Researcher: The target is a DUF192 domain-containing protein from Alphaproteobacteria: MALLIALMLPLEARALAVRQLEIETKTGPRHFTVEIADTDATRAYGLMQRTELPADRGMLFDFIEPQPVAFWMKDTLIPLDMLFIDKRGLILRIHKQAVPESETPIPSGFPVRAVLEIGGGQSDRQGIAVGDRVRDPIFPAP

The starting design is an antibody Fv: VH: QVQLQQSGAELVRPGTSVKISCKASGYTFTNYHMGWVKQRPGHGLEWIGDIYPKNGKANYNEKFKGKATLTADTSSSTAYMQLSSLTSEDSAVYFCATRIGRADYWGQGTTLTVSS VL: DIQMTQSSSSFSVSLGDRTTITCKASEDIRDSLAWFQQKPGNAPRLLISGATTLQTGVPSRFSGSGSGKDYTLSITSLQTEDVATYYCQQRYIRPPTFGGGTKLEIK

In silico complex, binder last:
């Protein structure tokens, strides 16, 4: 009889790298402090089990190479806005108010370099729109 | 106007079960998690679990698995918490609460007294 | 689970004074910190979410600060209606957890 002791180690992935990014909007820059998900494991876990995401916080899912992706809200307890960002740092789609706990896939529909998840309703409150540019080291300078 | 109205105080004997209700009004009940919190003098506030009424999925604090069972009736906009195998340690005030946007809404509390 | 510690269980302060209540998390909670006020017989009232965001209808004499593991609720110009127990809560990850509470009394 084999005893399986899985996931007993502390999950150091909980302490993701954090940095500042900026979104250039029509009415000025917006600043976010984001956690970086840049591995298969961290991207798959994402914001699962989070019970709050403060207004100026988010998670940047870095896919390294542009590719089509699909997101869902499995085990995700708070509504989120999903900003789908191409290799240039342009926001090409915003999925607003993603429904908590939904397992319905939300496809990007095009290759993305990154997805930024922020609190549900924050894109509207901050005046963030399709065509706005995200400034972060993973994107080229204009 | 958002309101959470809880059922009244309960005086029960050890070893029995009790079901506390939380009736919601003033918002779309199915769109937000309903949480439950226990408060005992000297033990502060403890999160018991929450339920998402749209799909009935409940999540529990490990401390309360087997003690608490959360359900929701979408037709009456009412969440329920059943506490089983009651002991004196279950004597507490129990709150339901929901978060809508950045605001919290709390029920008035239900006092449970478990007395031999 | 993330433990939340409020090191002082009670304070006695004078009307009009400034007071601070501290809260320490066992790990970084990414500013996902709430402050509640509770008076006897009532449900907790949310004062501050996201460490610094004041709730609608909460007097501006309340403010929150801090980051990482260390957070502070500040009350300036203390008033009689501020006599209550104050709890912090981490809202970073399930299960959300509360500090033990700090009771504020007037001298």
């Amino acid at each position: 009889m084999a005893l399986l002791i899985a996931l007993m180690l502390p999950l150091e992935a909980r302490a993701l790298a954090v940095r500042q990014l900026e979104i250039e909007t029509k009415t000025g820059p917006r600043h976010f402090t984001v956690e970086i998900a840049d591995t298969d494991a961290t991207r798959a876990y994402g914001l699962m089990q989070r019970t709050e995401l403060p207004a100026d916080r988010g998670m940047l899912f870095d896919f390294i190479e542009p590719q089509p992706v699909a997101f869902w809200m499995k085990d995700t307890l708070i509504p989120l806005d999903m900003l789908f960002i191409d290799k240039r740092g342009l926001i090409l789609r915003i999925h607003k108010q993603a429904v908590p706990e939904s397992e319905t896939p939300i496809p990007s529909g095009f290759p993305v370099r990154a997805v930024l998840e922020i609190g549900g309703g924050q894109s509207d409150r901050q005046g963030i729109a399709v065509g706005d540019r995200v400034r972060d080291p993973i994107f080229p300078a204009p | 106007q958002v309101q959470l109205q809880q059922s009244g105080a309960e005086l029960v004997r050890p070893g029995t079960s009790v079901k506390i209700s939380c009736k919601a009004s003033g918002y779309t009940f199915t769109n937000y998690h309903m949480g439950w919190v226990k408060q005992r003098p000297g033990h502060g506030l403890e999160w018991i679990g929450d339920i998402y009424p749209k799909n009935g999925k409940a999540n529990y604090n490990e401390k309360f698995k087997g003690k608490a069972t959360l359900t929701a009736d979408t037709s009456s906009s009412t969440a329920y918490m059943q506490l089983s195998s009651l002991t004196s340690e279950d004597s507490a005030v129990y709150f339901c609460a929901t978060r809508i946007g950045r605001a919290d809404y709390w029920g008035q509390g239900t006092t449970l007294t478990v007395s031999s | 689970d993330i433990q939340m510690t409020q090191s002082s269980s009670s304070f006695s302060v004078s009307l009009g004074d400034r007071t601070t209540i501290t809260c320490k998390a066992s790990e970084d909670i990414r500013d996902s910190l709430a402050w509640f006020q509770q008076k006897p017989g009532n449900a907790p009232r949310l004062l501050i979410s996201g460490a610094t965001t004041l709730q609608t209808g909460v007097p501006s004499r309340f403010s929150g600060s801090g980051s990482g593991k260390d957070y502070t609720l500040s009350i300036t110009s203390l008033q009689t209606e501020d006599v209550a127990t104050y709890y912090c809560q981490q809202r970073y990850i399930r299960p959300p957890t509360f500090g033990g509470g700090t009771k504020l009394e007037i001298k």

How does it sit?

Modeller: Binder residues carry HC (heavy chain) or LC (light chain), numbered sequentially along each; unlabelled residues are the target's. The third LC loop lies along Gln49 to Glu52, pairing backbone with backbone, while the first forms salt bridges with Glu35 and Arg57. The HC covers Leu77, Pro100 and Glu101. Every structure and shift in binding here is computed, not measured.

Researcher: The first trial changes HC histidine 33 to leucine, LC serine 32 to phenylalanine and LC isoleucine 93 to serine. The histidine hydrogen-bonds to Glu101 and the Leu77 backbone, the serine grazes Glu52 and Pro54, and the isoleucine packs against Gln49. Is that favourable?

Modeller: No, it is predicted to be strongly unfavourable, with no reliable pose. Leucine cannot make histidine's side-chain hydrogen bonds, which may contribute.

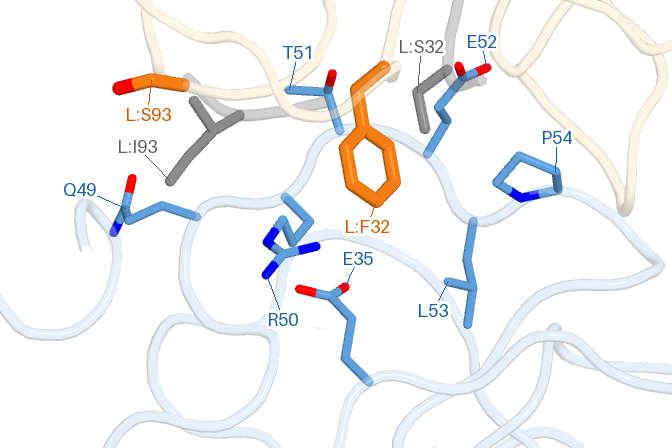
LC serine 32 to phenylalanine and isoleucine 93 to serine near Gln49 to Pro54, with old side chains gray, new ones orange and target residues blue. Throughout, dashed lines are the polar contacts of just the one model drawn; some don't hold up in repeat predictions, and the text doesn't count them.

Researcher: Take HC tyrosine 52 to alanine, LC tyrosine 92 to leucine and LC isoleucine 93 to serine. They rest on Pro100 and Glu101, on Arg50, and on Gln49, respectively. Are these worth keeping?

Modeller: No, predicted binding declines sharply, and the placement becomes uncertain. Shrinking three packing residues together probably removes too much surface.

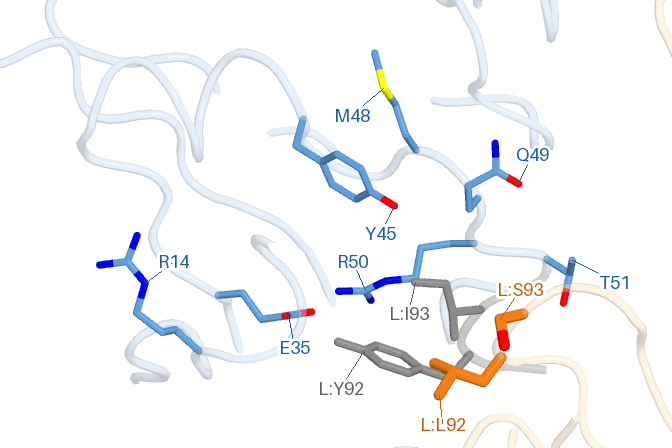
LC tyrosine 92 to leucine and isoleucine 93 to serine beside Gln49 and Arg50.

Researcher: HC glycine 101 has no lasting target contact. Does changing it to glutamate improve on the incumbent?

Modeller: Yes, predicted binding improves, making this the incumbent. HC Glu101 forms a salt bridge with Arg125, and that new charge pair likely explains the gain.

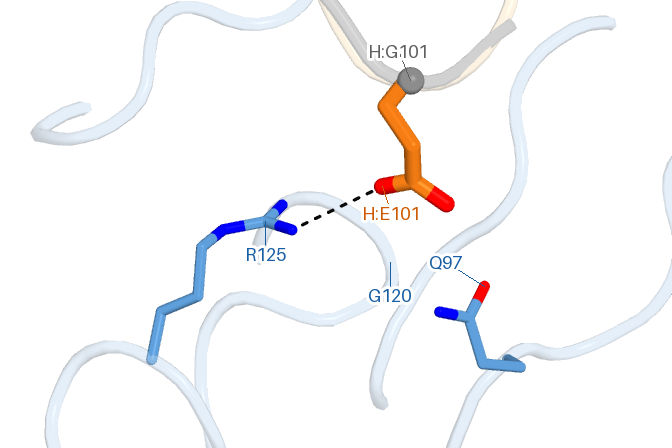
HC glycine 101 to glutamate, with Gln97, Gly120 and Arg125.

Researcher: Now LC glutamate 27 to aspartate, LC serine 49 to tyrosine and LC arginine 91 to histidine. The glutamate makes no stable contact, the serine brushes Glu52, and the arginine packs on Glu52 while its backbone bonds to Thr51 and Glu52. Does this cost anything?

Modeller: Yes, a great deal of predicted binding, and no convincing pose emerges. Histidine is shorter and mostly neutral, perhaps a poorer partner for acidic Glu52.

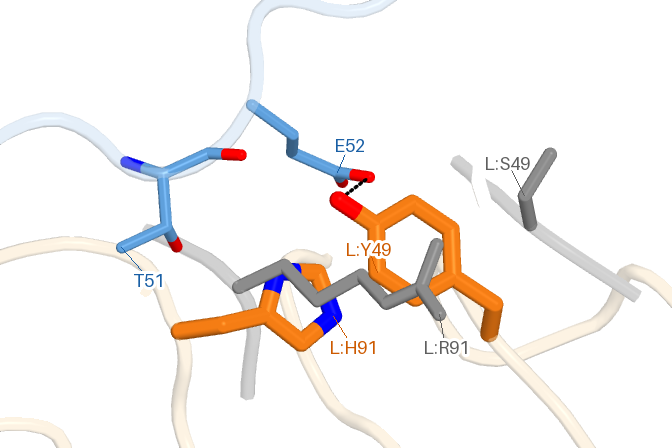
LC arginine 91 to histidine and serine 49 to tyrosine beside Thr51 and Glu52.

Researcher: Suppose HC lysine 54 goes to tyrosine, LC serine 49 to asparagine and LC arginine 91 to tyrosine. The lysine only skims Val99; the others meet Glu52 as before. Does the hold differ?

Modeller: Yes, the modelled hold is far weaker, without a dependable pose. Aromatic bulk may not replace arginine's charge, though both trials also alter LC Ser49.

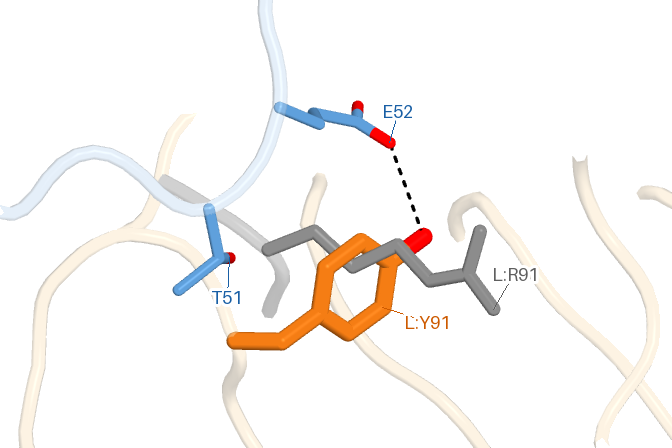
LC arginine 91 to tyrosine beside Thr51 and Glu52.

Researcher: Consider HC glutamate 101 to leucine, LC aspartate 31 to glutamine and LC arginine 91 to asparagine. They engage Arg125, Arg57, and Thr51 with Glu52, respectively. Is binding preserved, improved or reduced?

Modeller: Greatly reduced in the prediction, with no trustworthy placement. Three charges complementing the target disappear, so the blame cannot be assigned to one.

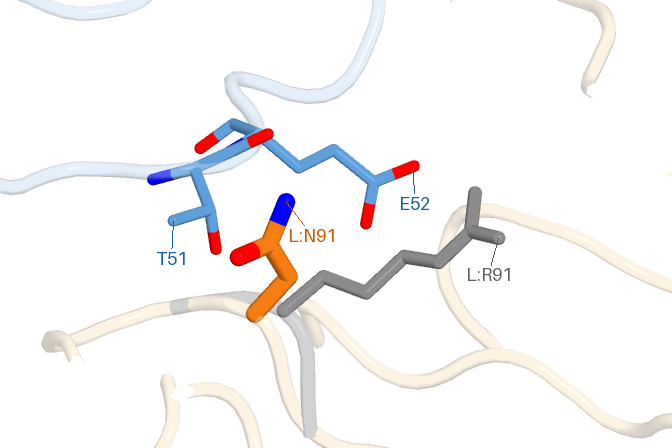
LC arginine 91 to asparagine, overlaid on the earlier design's pose beside Thr51 and Glu52.

Researcher: What about HC asparagine 55 to tyrosine, HC arginine 102 to tryptophan and LC isoleucine 93 to histidine? The asparagine grazes Glu101, the arginine has no settled contact, and the isoleucine lies on Gln49. Is that favourable?

Modeller: Yes, it is predicted to be, and all three enter the incumbent. HC Tyr55 packs on Glu101 and Ser102, HC Trp102 rests on Arg125, and LC His93 keeps Gln49 while hydrogen-bonding to Tyr45. LC Arg91 also gains a salt bridge with Glu52. The rings plausibly fill unused space, though their separate contributions are unknown.

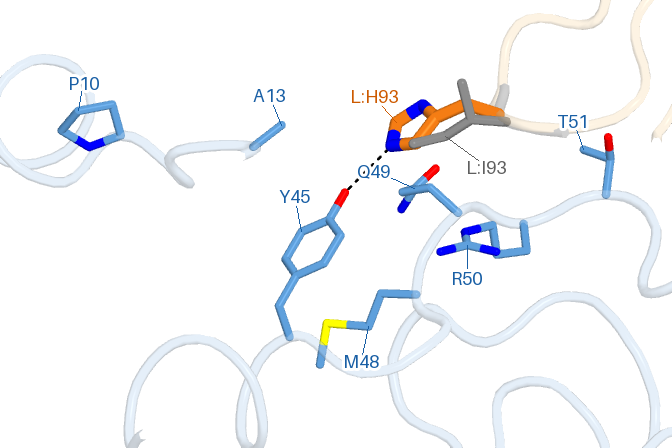
LC isoleucine 93 to histidine near Tyr45 and Gln49.

Researcher: Next come HC tyrosine 52 to phenylalanine, HC tyrosine 55 to isoleucine and LC arginine 30 to tyrosine. The first covers Val99 to Glu101, the second Glu101 and Ser102, and the third pairs with Glu35. Would we keep them?

Modeller: No, computed binding declines. HC Phe52 retains its contacts, but HC Ile55 hardly reaches Glu101. LC Tyr30 moves onto Val18, and LC Tyr92 picks up Glu35. Reduced packing at HC 55 is one plausible cause.

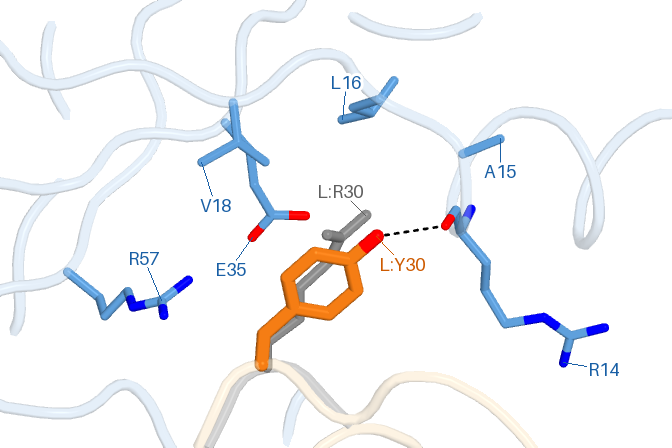
LC arginine 30 to tyrosine, with Val18, Glu35 and Arg57.

Researcher: Try HC tryptophan 102 to methionine, LC aspartate 31 to serine and LC tyrosine 92 to asparagine. They pack on Arg125, pair with Arg57, and pack and hydrogen-bond with Arg50, respectively. Has binding improved over the incumbent?

Modeller: No, it declines in the model. All three contacts fade or vanish, LC Arg30 sits near the like-charged Arg50, and LC Arg94 loses a salt bridge to Glu101. The target's arginines seem to prefer rings or acids.

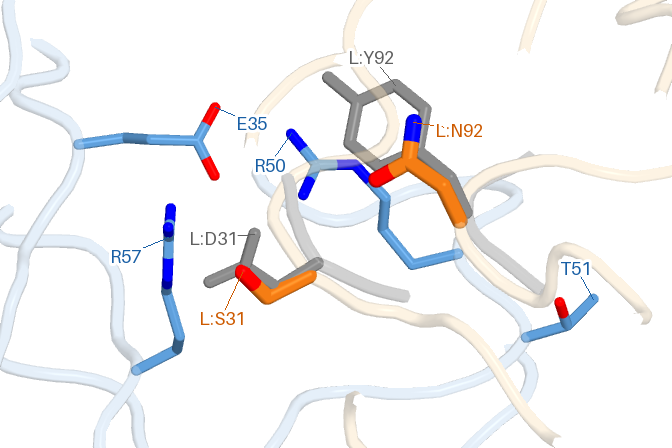
LC tyrosine 92 to asparagine and aspartate 31 to serine, with Arg50 and Arg57.

Researcher: On the LC, take arginine 30 to leucine, tyrosine 92 to phenylalanine and arginine 94 to asparagine. The first pairs with Glu35 and the second bonds to Arg50; the third touches Leu77, Glu101 and the Gln49 backbone. Is there a cost?

Modeller: No, predicted binding rises, and this becomes the incumbent. LC Leu30 packs on Glu35, and LC Phe92 stays on Arg50. LC Asn94 keeps the backbone bond, adds another hydrogen bond to Gln49, and packs on Gln49, Thr51 and Leu77. HC Asn59 reaches Glu101, and LC Pro96 meets Thr51. Closer fit may outweigh two lost salt bridges.

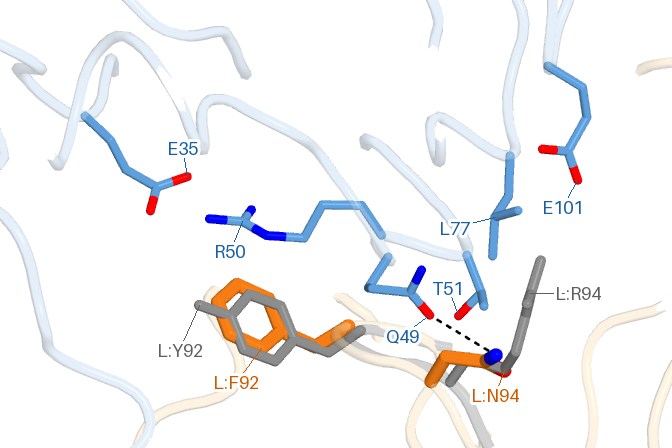
LC arginine 94 to asparagine and tyrosine 92 to phenylalanine, with Gln49, Arg50, Thr51 and Leu77.

Researcher: Now HC histidine 33 to phenylalanine, LC threonine 53 to glutamate and LC asparagine 94 to arginine. The histidine packs on Leu77 and bonds to Glu101, the threonine has no regular partner, and the asparagine holds Gln49, Thr51 and Leu77. Does the grip change?

Modeller: Yes, the predicted grip loosens. HC Phe33 still packs but cannot hydrogen-bond, LC Arg94 keeps only Leu77 and the Gln49 backbone, and LC Glu53 merely brushes Ala55. Uncompensated hydrogen-bond losses may be responsible.

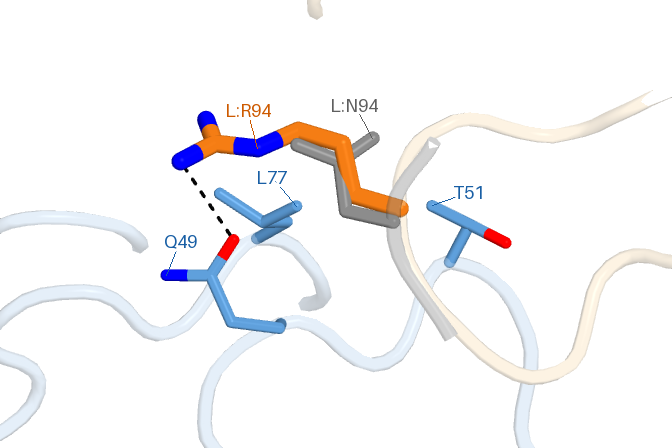
LC asparagine 94 to arginine, with Gln49, Thr51 and Leu77.

Researcher: Combine HC histidine 33 to phenylalanine and LC asparagine 94 to arginine with HC lysine 54 to arginine, where the lysine skims Val99. Preserved, improved or reduced?

Modeller: Reduced, by prediction. HC Arg54 adds no contact. LC Arg94 keeps both Gln49 bonds, but Glu101 loses its hydrogen bonds from HC 33 and HC Asn59, a likely cost.

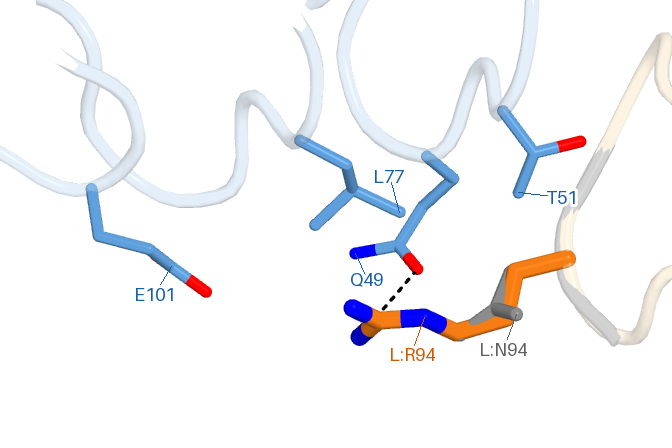
LC asparagine 94 to arginine, with Gln49, Leu77 and Glu101.

Researcher: Is HC histidine 33 to phenylalanine favourable alone, at that site against Leu77 and Glu101?

Modeller: No, it is predicted to be highly unfavourable, with no credible pose. The histidine's bond to Glu101 seems important in this setting, though the contacts don't explain why the combinations suffer less.

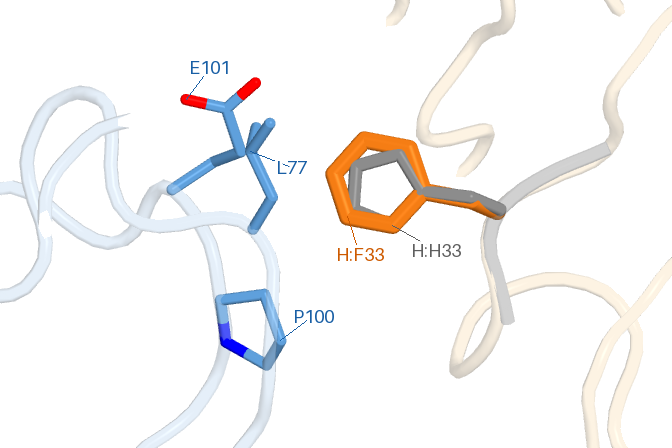
HC histidine 33 to phenylalanine, with Leu77, Pro100 and Glu101.

Researcher: On the LC, change aspartate 31 to glycine, phenylalanine 92 to tyrosine and histidine 93 to isoleucine. They contact Arg57, Arg50, and Tyr45 with Gln49, respectively. Worth adopting?

Modeller: No, expected binding falls. LC Tyr92 adds hydrogen bonds to Glu35, Arg50 and Thr51, but the Arg57 salt bridge and Tyr45 bond go, as does packing by HC Trp102 and LC Pro96. Those losses apparently dominate.

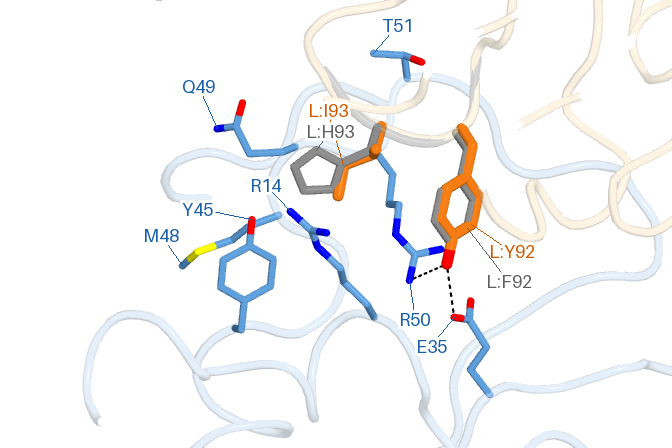
LC phenylalanine 92 to tyrosine and histidine 93 to isoleucine, with Glu35, Tyr45, Gln49 and Arg50.

Researcher: Take LC serine 32 to leucine, LC glycine 50 to tyrosine and LC proline 96 to phenylalanine. The first two graze Glu52 and Pro54, and the proline rests on Thr51. Does this beat the incumbent?

Modeller: No, predicted binding drops steeply, and the pose is unresolved. Three larger side chains may crowd this target loop.

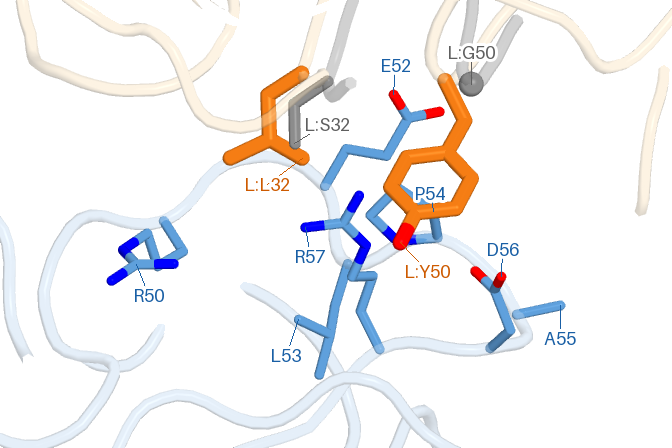
LC glycine 50 to tyrosine and serine 32 to leucine, overlaid on the earlier design's pose near Glu52 and Pro54.

Researcher: Consider HC histidine 33 to phenylalanine, LC asparagine 94 to arginine and HC tyrosine 52 to threonine. The first two start with the same contacts as before, and the tyrosine covers Val99 to Glu101. Do we lose binding?

Modeller: No, the model shows a gain, so all three join the incumbent. HC Phe33 packs on Leu77, HC Thr52 keeps Pro100 and Glu101, and LC Arg94 forms a salt bridge with Glu101. HC Tyr32 reaches Pro79, HC Glu101 bonds to Gln97, and HC Trp102 meets Glu52, although HC Asn59 and HC Arg99 each lose a polar contact. The smaller threonine may let the HC settle differently, accommodating two changes that fare poorly alongside HC Tyr52.

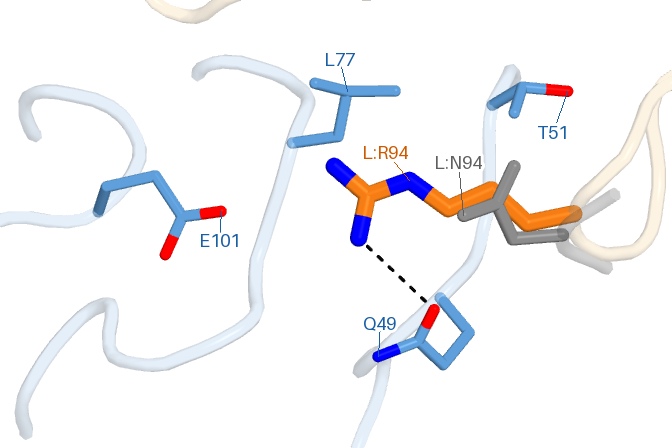
LC asparagine 94 to arginine, with Gln49, Thr51, Leu77 and Glu101.

Researcher: LC glycine 50 lightly touches Glu52 and Pro54. With phenylalanine there, does the binder hold differently?

Modeller: Yes, it is predicted to hold less well. The ring packs on Pro54 and Arg57, LC Glu27 pairs with Arg14, and HC Tyr55 reaches Val99, but the new HC contacts with Pro79, Gln97 and Glu52 vanish. The bulk probably tilts the binder.

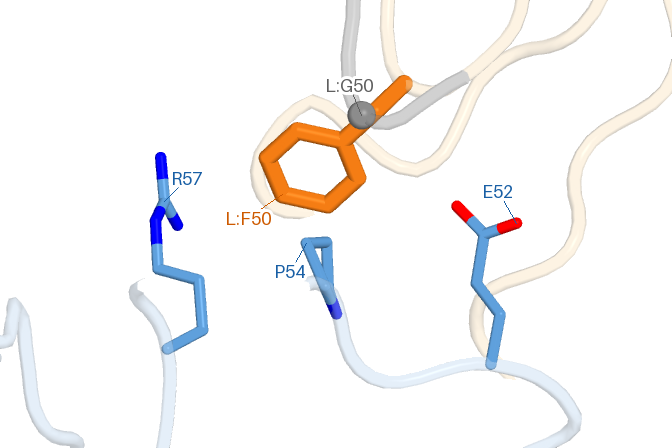
LC glycine 50 to phenylalanine, with Glu52, Pro54 and Arg57.

Researcher: Which design is best overall?

Modeller: The incumbent with HC Thr52, confidently posed and predicted to bind far better than the start: VH: QVQLQQSGAELVRPGTSVKISCKASGYTFTNYFMGWVKQRPGHGLEWIGDITPKYGKANYNEKFKGKATLTADTSSSTAYMQLSSLTSEDSAVYFCATRIEWADYWGQGTTLTVSS VL: DIQMTQSSSSFSVSLGDRTTITCKASEDILDSLAWFQQKPGNAPRLLISGATTLQTGVPSRFSGSGSGKDYTLSITSLQTEDVATYYCQQRFHRPPTFGGGTKLEIK

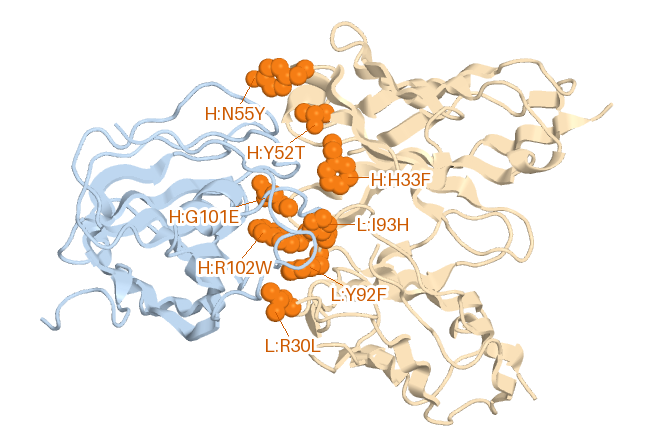
The whole final complex, with the target pale blue, the binder pale orange and side chains differing from the start as orange spheres.

Researcher: What does this target want from a binder?

Modeller: The predictions favour backbone pairing along Gln49 to Glu52, with LC Arg91 facing Glu52, an aromatic LC 92 on Arg50, and LC His93 bonding to Tyr45. They favour acids at LC 31 and HC 101, opposite Arg57 and Arg125, and positive HC Lys57 and LC Arg94 near the target's Glu101. The best model also packs HC Tyr55 on Ser102 and HC Trp102 between Glu52 and Arg125.

They argue against bulk at LC 50 and, less certainly, against enlarging LC Ser32 or replacing LC Arg91. Phenylalanine at HC 33 is favoured only together with HC Thr52 and LC Arg94, so avoid introducing it alone.